# A nanobody against partition protein C

The target is partition protein C from Nitrosococcus.

Target sequence: MAESIDTPSLRVLAKVGAVEKVRIAGVPGGYAMVVCYGMSEKVLRVQRGPTRVFKSLDAAARFARGLGFSQCVLDLSDWPKSEPKNKFNEMR

Starting nanobody, numbered sequentially along the chain: QVQLVESGGGLVQAGGSLRLSCAASGSISNALFMGWYRQAPGKQRELVAAILGRQSANYADSVKGRFTLSRDNAKNTVYLQMNSLKPEDTAVYYCNVYSLGNYWGQGTQVTVSS

The predicted pose of the binder on its target:
Amino acid sequence: MAESIDTPSLRVLAKVGAVEKVRIAGVPGGYAMVVCYGMSEKVLRVQRGPTRVFKSLDAAARFARGLGFSQCVLDLSDWPKSEPKNKFNEMR
Amino acid sequence: QVQLVESGGGLVQAGGSLRLSCAASGSISNALFMGWYRQAPGKQRELVAAILGRQSANYADSVKGRFTLSRDNAKNTVYLQMNSLKPEDTAVYYCNVYSLGNYWGQGTQVTVSS
Repeated sequence: MAESIDTPSLRVLAKVGAVEKVRIAGVPGGYAMVVCYGMSEKVLRVQRGPTRVFKSLDAAARFARGLGFSQCVLDLSDWPKSEPKNKFNEMR
Repeated sequence: QVQLVESGGGLVQAGGSLRLSCAASGSISNALFMGWYRQAPGKQRELVAAILGRQSANYADSVKGRFTLSRDNAKNTVYLQMNSLKPEDTAVYYCNVYSLGNYWGQGTQVTVSS
């Protein structure tokens, strides 16, 4: 099982400058945030709850920026490879 | 308010060892983060070793296996045991504790000669 971190703990790591990398990955229902600190990866979760799932990349990016991060890695490995049904869906 | 005082730095030959201490003047029993950073001249500060909450210690890849972070609850002191030192470890080492506030020590110089 991957280790996890809640939002208050992540704010501490951000404030002390301990986060080395922020990675946004696809999961059922949206996007999860994974942070790297001290060669350890931790998945962001709701305090005392499940993995925090962001409904959009905008939401995940705004959350990361609010903590003071200026860069994130977008991990596309779990994204579907199928073509969109409609070109307008790609422009939504 | 907590004050942090680092000690144990100095000049040491490559391959040698040093033990850094970070003594807190007040309680750090509820610390959310305890760790060591270092900064070499002309470089950005980097995390060396840390404990988040009550989890096991995490280490930078460059020091894993050579450095050990520990604490002594009776003395409110955090230690960094540094073994197999290399010239690349030369830096000012800073203790950081985050609890009710974000506290930093003044730094202690470690110089490793070849």

All structures and outcomes described here are computed rather than measured, and real binding may differ.

## The CDR loops and the target helix

If the binder takes on Y to M at position 59 and Y to N at position 98, its engagement with the target will likely be greatly impaired. In the starting design, Y98 in CDR3 lies against V12, K15 and V16 of a target helix, while Y59 in CDR2 only grazes target G38 and M39. The mutant has no reliable placement on the target. Losing the broad ring at 98 is a plausible cause, though the two mutations are not separated.

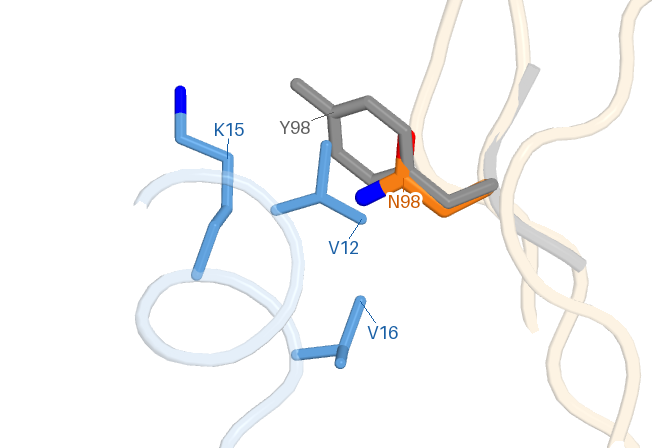
Y to N at position 98, overlaid on the earlier pose beside target V12, K15 and V16, with the old side chain gray, the new one orange and target residues blue. Only one of the repeated predictions is pictured each time, with dashes for its possible hydrogen bonds; only those that persist from model to model count as bonds in the text.

Predicted binding after A to P at position 57 is about the same. Neither side chain makes a lasting contact with the target, and this part of CDR2 seems to tolerate proline's restricted backbone. The mutation is not kept.

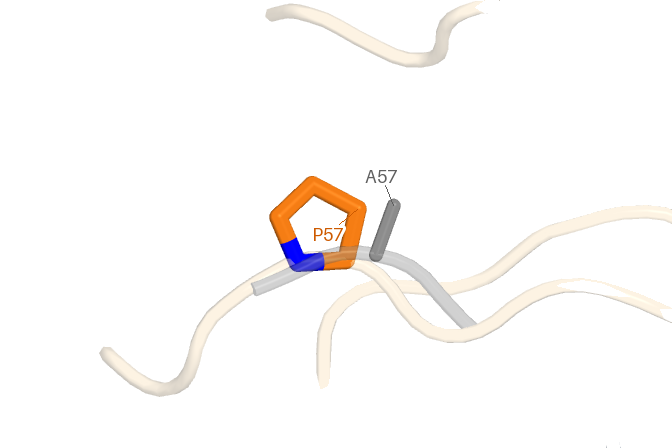
A to P at position 57, with no target residue near enough to show.

What M to V at position 34 is expected to do to binding is weaken it. M34 in CDR1 has no regular contact with the target, yet the mutant cannot be placed with confidence. Contacts do not explain this, although a short, β-branched side chain might alter how the loop is supported.

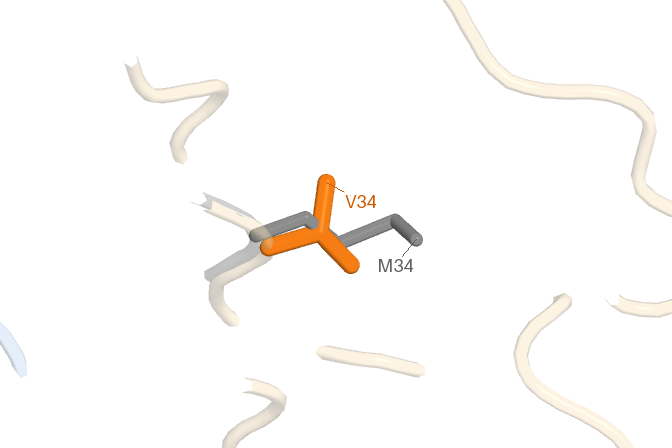
M to V at position 34, with no target residue within drawing range.

If the binder takes on N to G at position 96, its hold on the target will likely be impaired. N96 in CDR3 rests against target V16, and with glycine the binding position becomes uncertain. Removing the side chain probably leaves V16 less well covered and may also loosen the loop.

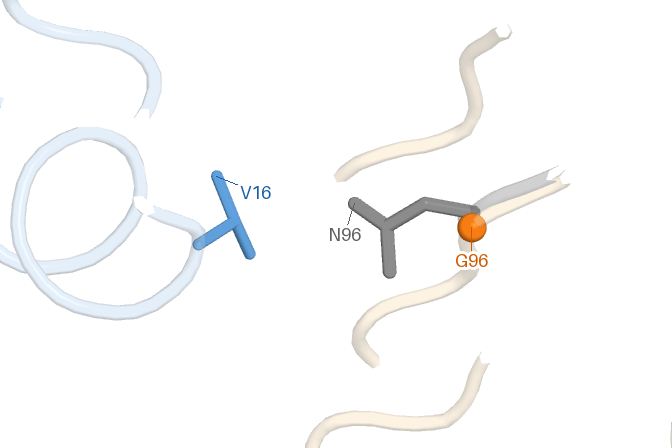
N to G at position 96, beside target V16.

Binding after L to T at position 52 is predicted to be much weaker. L52 in CDR2 presses against target L13 and Y37, and its backbone forms a hydrogen bond to that tyrosine. The mutant finds no dependable pose. Threonine, shorter and more polar, presumably cannot cover this hydrophobic surface as leucine does.

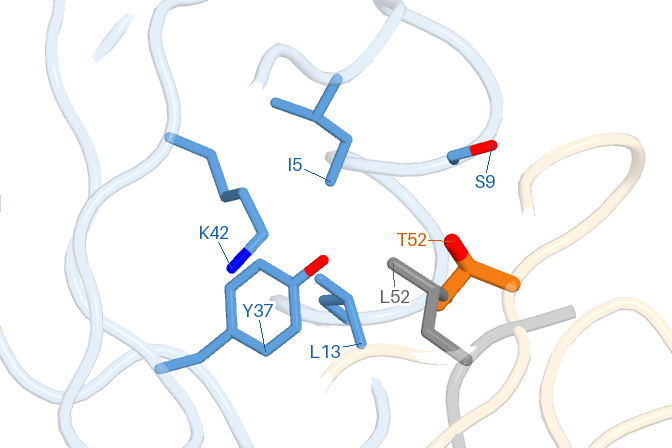
L to T at position 52, among target I5, S9, L13, Y37 and K42.

What Y to D at position 98 does to modelled binding is weaken it sharply. The ring that covers target V12, K15 and V16 gives way to a small carboxylate, and no clear binding mode remains. An acid might seem a good partner for K15, but the result suggests that nonpolar contact with the valines and the lysine's hydrocarbon stem matters more.

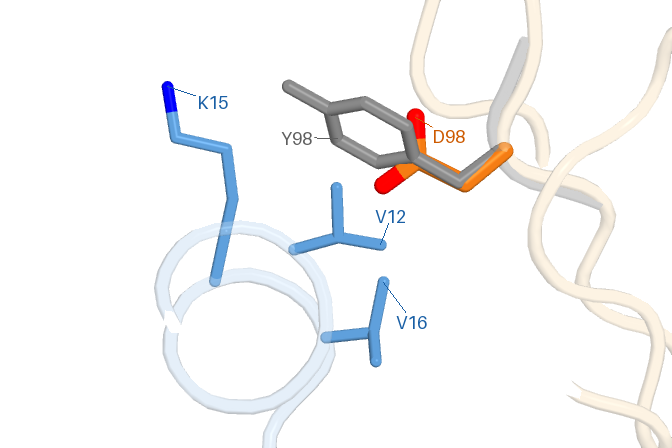
Y to D at position 98, overlaid on the earlier pose with target V12, K15 and V16.

If the binder takes on N to F at position 96 and Y to F at position 98, its engagement will likely be severely impaired. Both original residues touch target V16, and the mutant's placement is unreliable. A new ring at 96 may crowd that spot, or the hydroxyl of Y98 may matter. With none of these mutants improving on it, the starting sequence remains the best design so far.

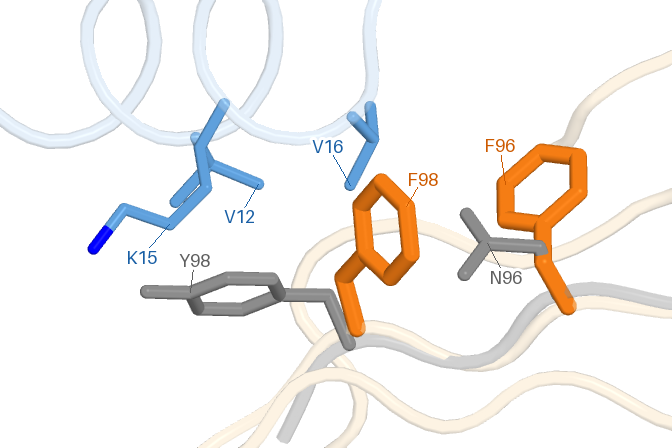
N to F at position 96 and Y to F at position 98, overlaid on the earlier pose near target V12, K15 and V16.

## Around target Y37 and V12

Predicted binding after A to G at position 50 is stronger. A50 in CDR2 only brushes target Y37, whereas the backbone of G50 forms a hydrogen bond to it. Removing the methyl group probably lets the tyrosine approach the binder's main chain. Although binder L52 loses its packing against the same ring, this mutant becomes the best design so far, and G50 is carried forward.

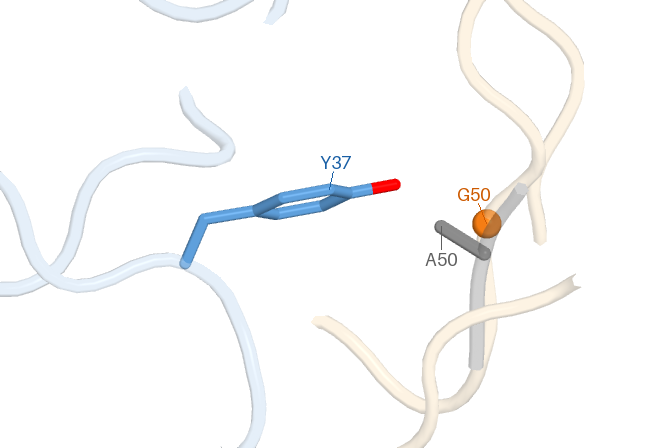
A to G at position 50, beside target Y37.

What L to W at position 32 is expected to do to binding is weaken it greatly. L32 in CDR1 sits against target V12, and the tryptophan mutant has no settled position on the target. The indole ring may simply be too bulky for the space beside the helix.

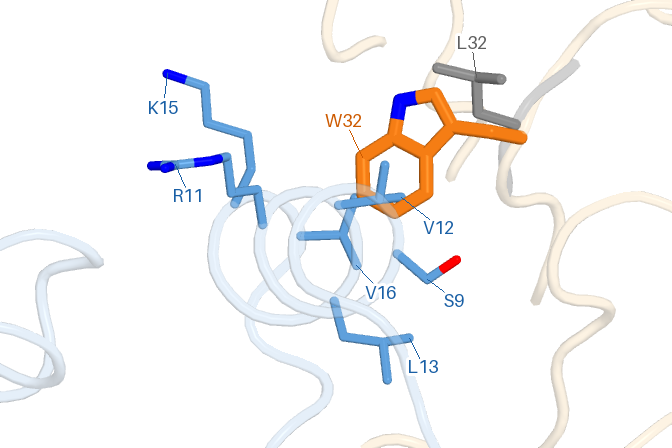
L to W at position 32, overlaid on the earlier pose with target S9, R11, V12, L13, K15 and V16.

If the binder takes on F to L at position 33 and L to V at position 52, its engagement will likely be strongly impaired. F33 in CDR1 reaches across target L13, V16, A18 and Y37, and L52 also touches L13. No trustworthy pose emerges for the mutant. Both replacements are hydrophobic but smaller, so together they probably leave this patch underfilled.

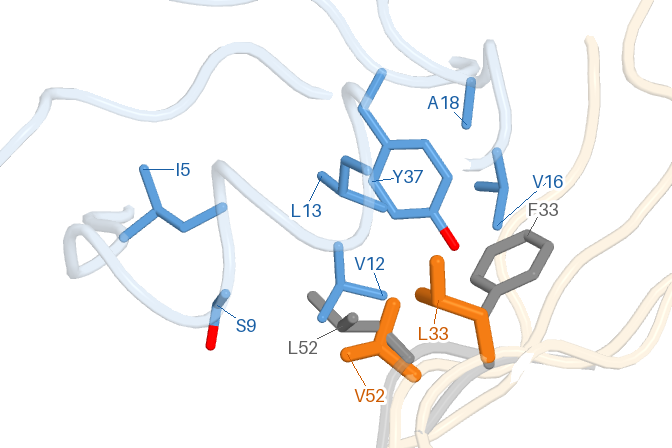
F to L at position 33 and L to V at position 52, overlaid on the earlier pose with target I5, S9, V12, L13, V16, A18 and Y37.

Binding after Y to T at position 98 is computed to be far weaker. As with aspartate, the mutant cannot be placed reliably. Threonine retains a hydroxyl but has no ring to lay across target V12, K15 and V16, which supports the inference that this position needs a broad side chain.

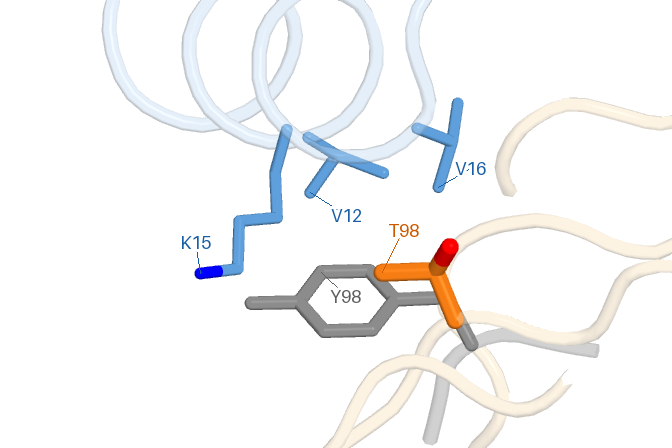
Y to T at position 98, overlaid on the earlier pose beside target V12, K15 and V16.

What L to F at position 32 and F to Q at position 33 do to predicted binding is weaken it markedly. The original pair covers target V12 and the hydrophobic patch around L13, and without it the pose is unresolved. Glutamine is probably a poor match for that patch, and a ring at 32 may be awkward, but their shares of the loss are unknown.

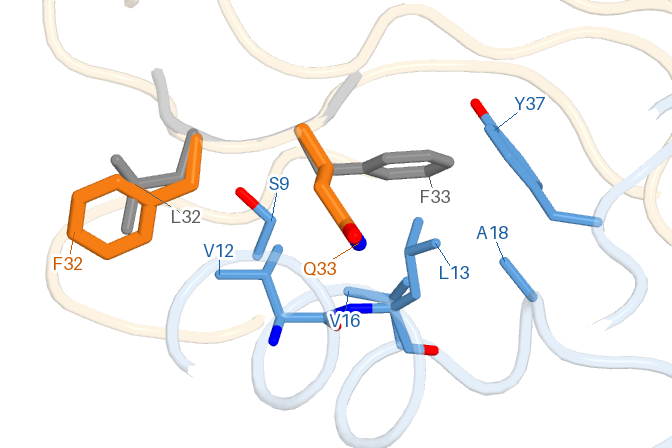
L to F at position 32 and F to Q at position 33, overlaid on the earlier pose with target S9, V12, L13, V16, A18 and Y37.

## The polar rim and its neighbors

If the binder takes on L to E at position 32 and N to E at position 58, its engagement will likely be greatly enhanced. E32 still lies against target V12, presumably through its methylene groups, while its charged tip can stay solvated. In CDR2, E58 keeps the asparagine's packing against target Y37 and its hydrogen bond to S40. However, it gives up hydrogen bonds to the backbone of Y37 and M39 and sits near the like charge of target E3.

Elsewhere, binder L52 gains contact with target S9, and binder N102 forms a hydrogen bond to the backbone of target K15. The gain may therefore reflect better overall seating, and neither mutation can be credited alone. Both glutamates join G50 in the best design so far.

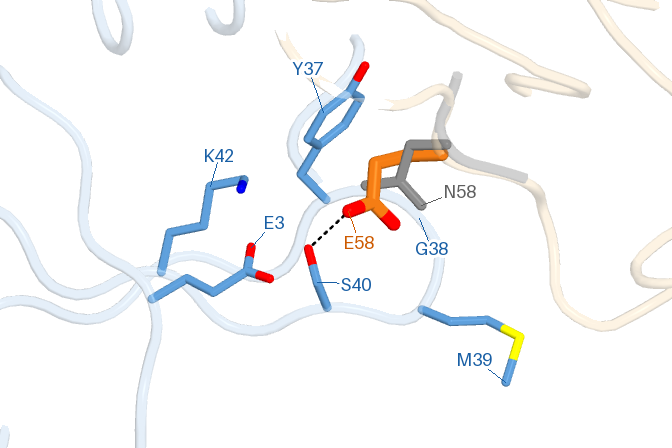
N to E at position 58, with target E3, Y37, G38, M39, S40 and K42.

Predicted binding after E to L at position 32 and Q to E at position 55 is much weaker. The restored leucine still touches target V12. Q55 in CDR2 forms a hydrogen bond to target K42, but E55 in this mutant hardly reaches it despite the opposite charge. Binder L52 also loses target S9, and binder N96 loses target V16, suggesting a shift across the interface. The mutant is set aside.

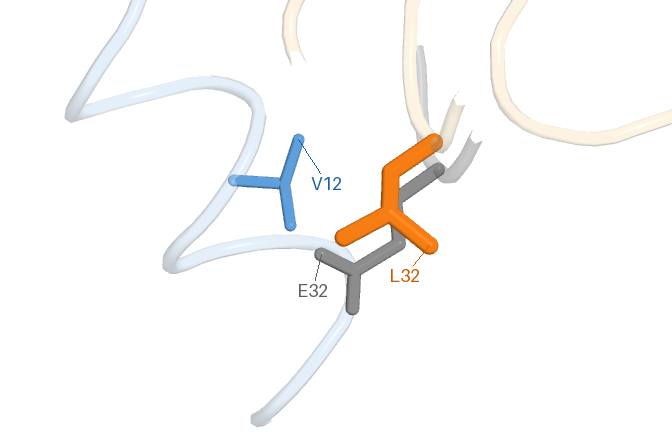
E to L at position 32, beside target V12.

What E to D at position 32 and N to T at position 96 are expected to do to binding is weaken it greatly. D32 keeps both the charge and the contact with target V12, but T96 has no lasting contact in place of the asparagine's with V16. The hydrogen bond from binder N102 to the target K15 backbone also disappears. CDR3 seems to lose part of its grip, though the shorter acid at 32 may contribute.

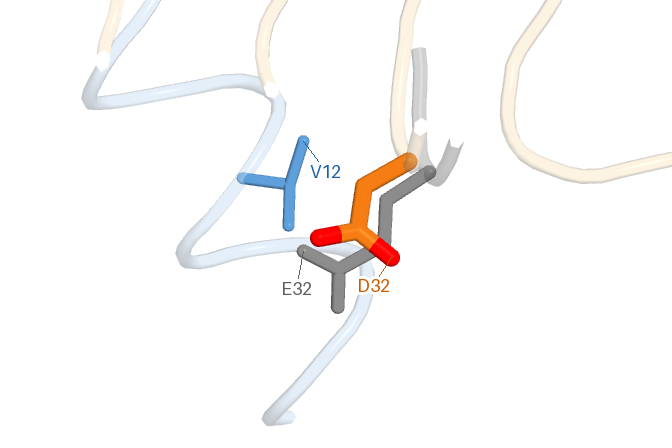
E to D at position 32, beside target V12.

If the binder takes on G to A at position 50 and E to D at position 58, its engagement will likely be heavily impaired. A50 loses the backbone hydrogen bond to target Y37, consistent with the earlier benefit of glycine. D58 stays against Y37 and near target E3 but no longer bonds to S40, perhaps because it is too short. A new contact between binder L52 and target I5 does not compensate.

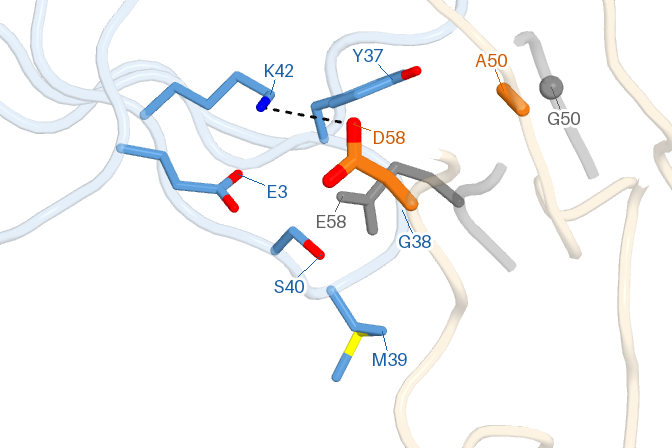
G to A at position 50 and E to D at position 58, with target E3, Y37, G38, M39, S40 and K42.

Binding after G to H at position 50 and Y to F at position 59 is predicted to be far weaker. H50 leans against target Y37 in place of glycine's hydrogen bond, and the main-chain hydrogen bond between binder position 59 and target M39 is lost. Binder F33 loses contact with target Y37, and the binder's own Y37, in the framework, loses its hydrogen bond to the target V16 backbone.

Binder E58 is no longer near target E3 and gains a salt bridge to K42, but this apparently cannot offset the other losses. Histidine's bulk may be prying the surfaces apart, though its effect is not isolated.

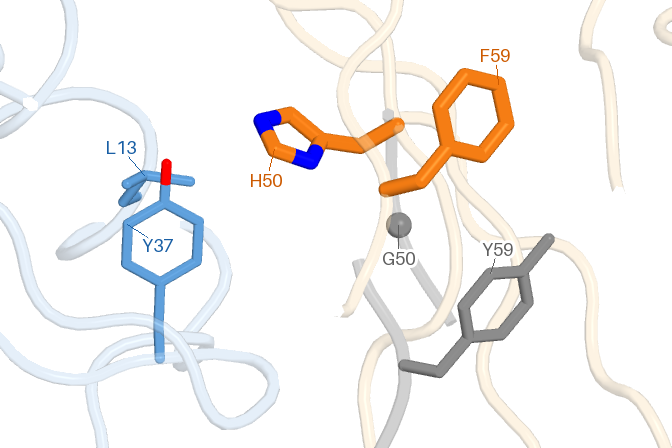
G to H at position 50 and Y to F at position 59, near target L13 and Y37.

What M to L at position 34 and Q to E at position 55 do to predicted binding is strengthen it. Like methionine, L34 makes no lasting contact with the target. E55 turns the glutamine's hydrogen bond to target K42 into a salt bridge, a plausible source of the gain, although L34 may help indirectly. Both mutations are kept. Since E55 hardly reaches K42 in the mutant with L32 and M34, its value seems to depend on the surrounding residues.

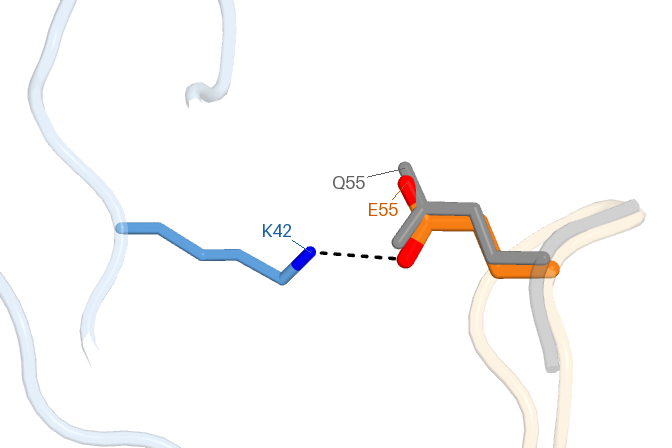
Q to E at position 55, beside target K42.

## The whole interface

This mutant is the best design overall, carrying E32, L34, G50, E55 and E58. Its interface is modelled with confidence, and its predicted binding is far stronger than that of the starting nanobody.

Final sequence: QVQLVESGGGLVQAGGSLRLSCAASGSISNAEFLGWYRQAPGKQRELVAGILGRESAEYADSVKGRFTLSRDNAKNTVYLQMNSLKPEDTAVYYCNVYSLGNYWGQGTQVTVSS

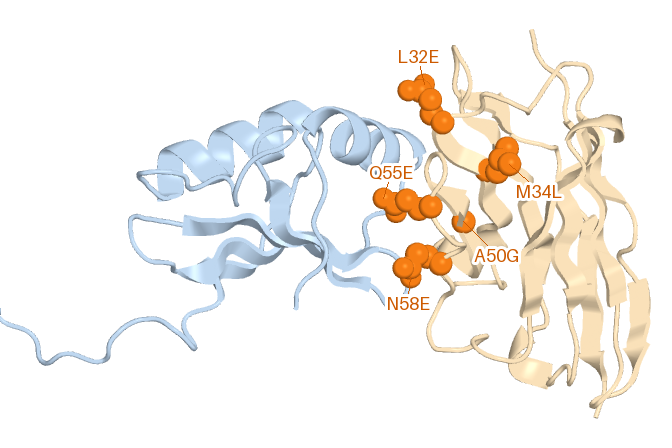
The final complex, with the target pale blue, the binder pale orange and side chains that differ from the start as orange spheres.

The predictions favor a binder that covers the hydrophobic surface formed by target V12, L13, V16, A18 and Y37. The binder's F33, L52 and Y98 carry much of this contact, with N96 against target V16 and framework L47 against target A18 and Y37. The preferred side chains are an aromatic ring at 33, a full-length leucine at 52, tyrosine at 98 and asparagine at 96. Glycine is favored at 50, where it seems to let target Y37 reach the binder's backbone. Hydrogen bonds from binder Y37, Y59 and N102 to the target's main chain, at V16, M39 and K15 respectively, accompany this packing.

Around that core, the predictions favor glutamates at binder positions 32, 55 and 58, lying against target V12, K42 and Y37 respectively, though each is tested only alongside another mutation. They disfavor small polar residues at 52 or 98, tryptophan at 32, valine at 34, glycine at 96 and added bulk at 50. Charge pairing with target K42 appears useful only while the hydrophobic contacts and backbone hydrogen bonds stay in place.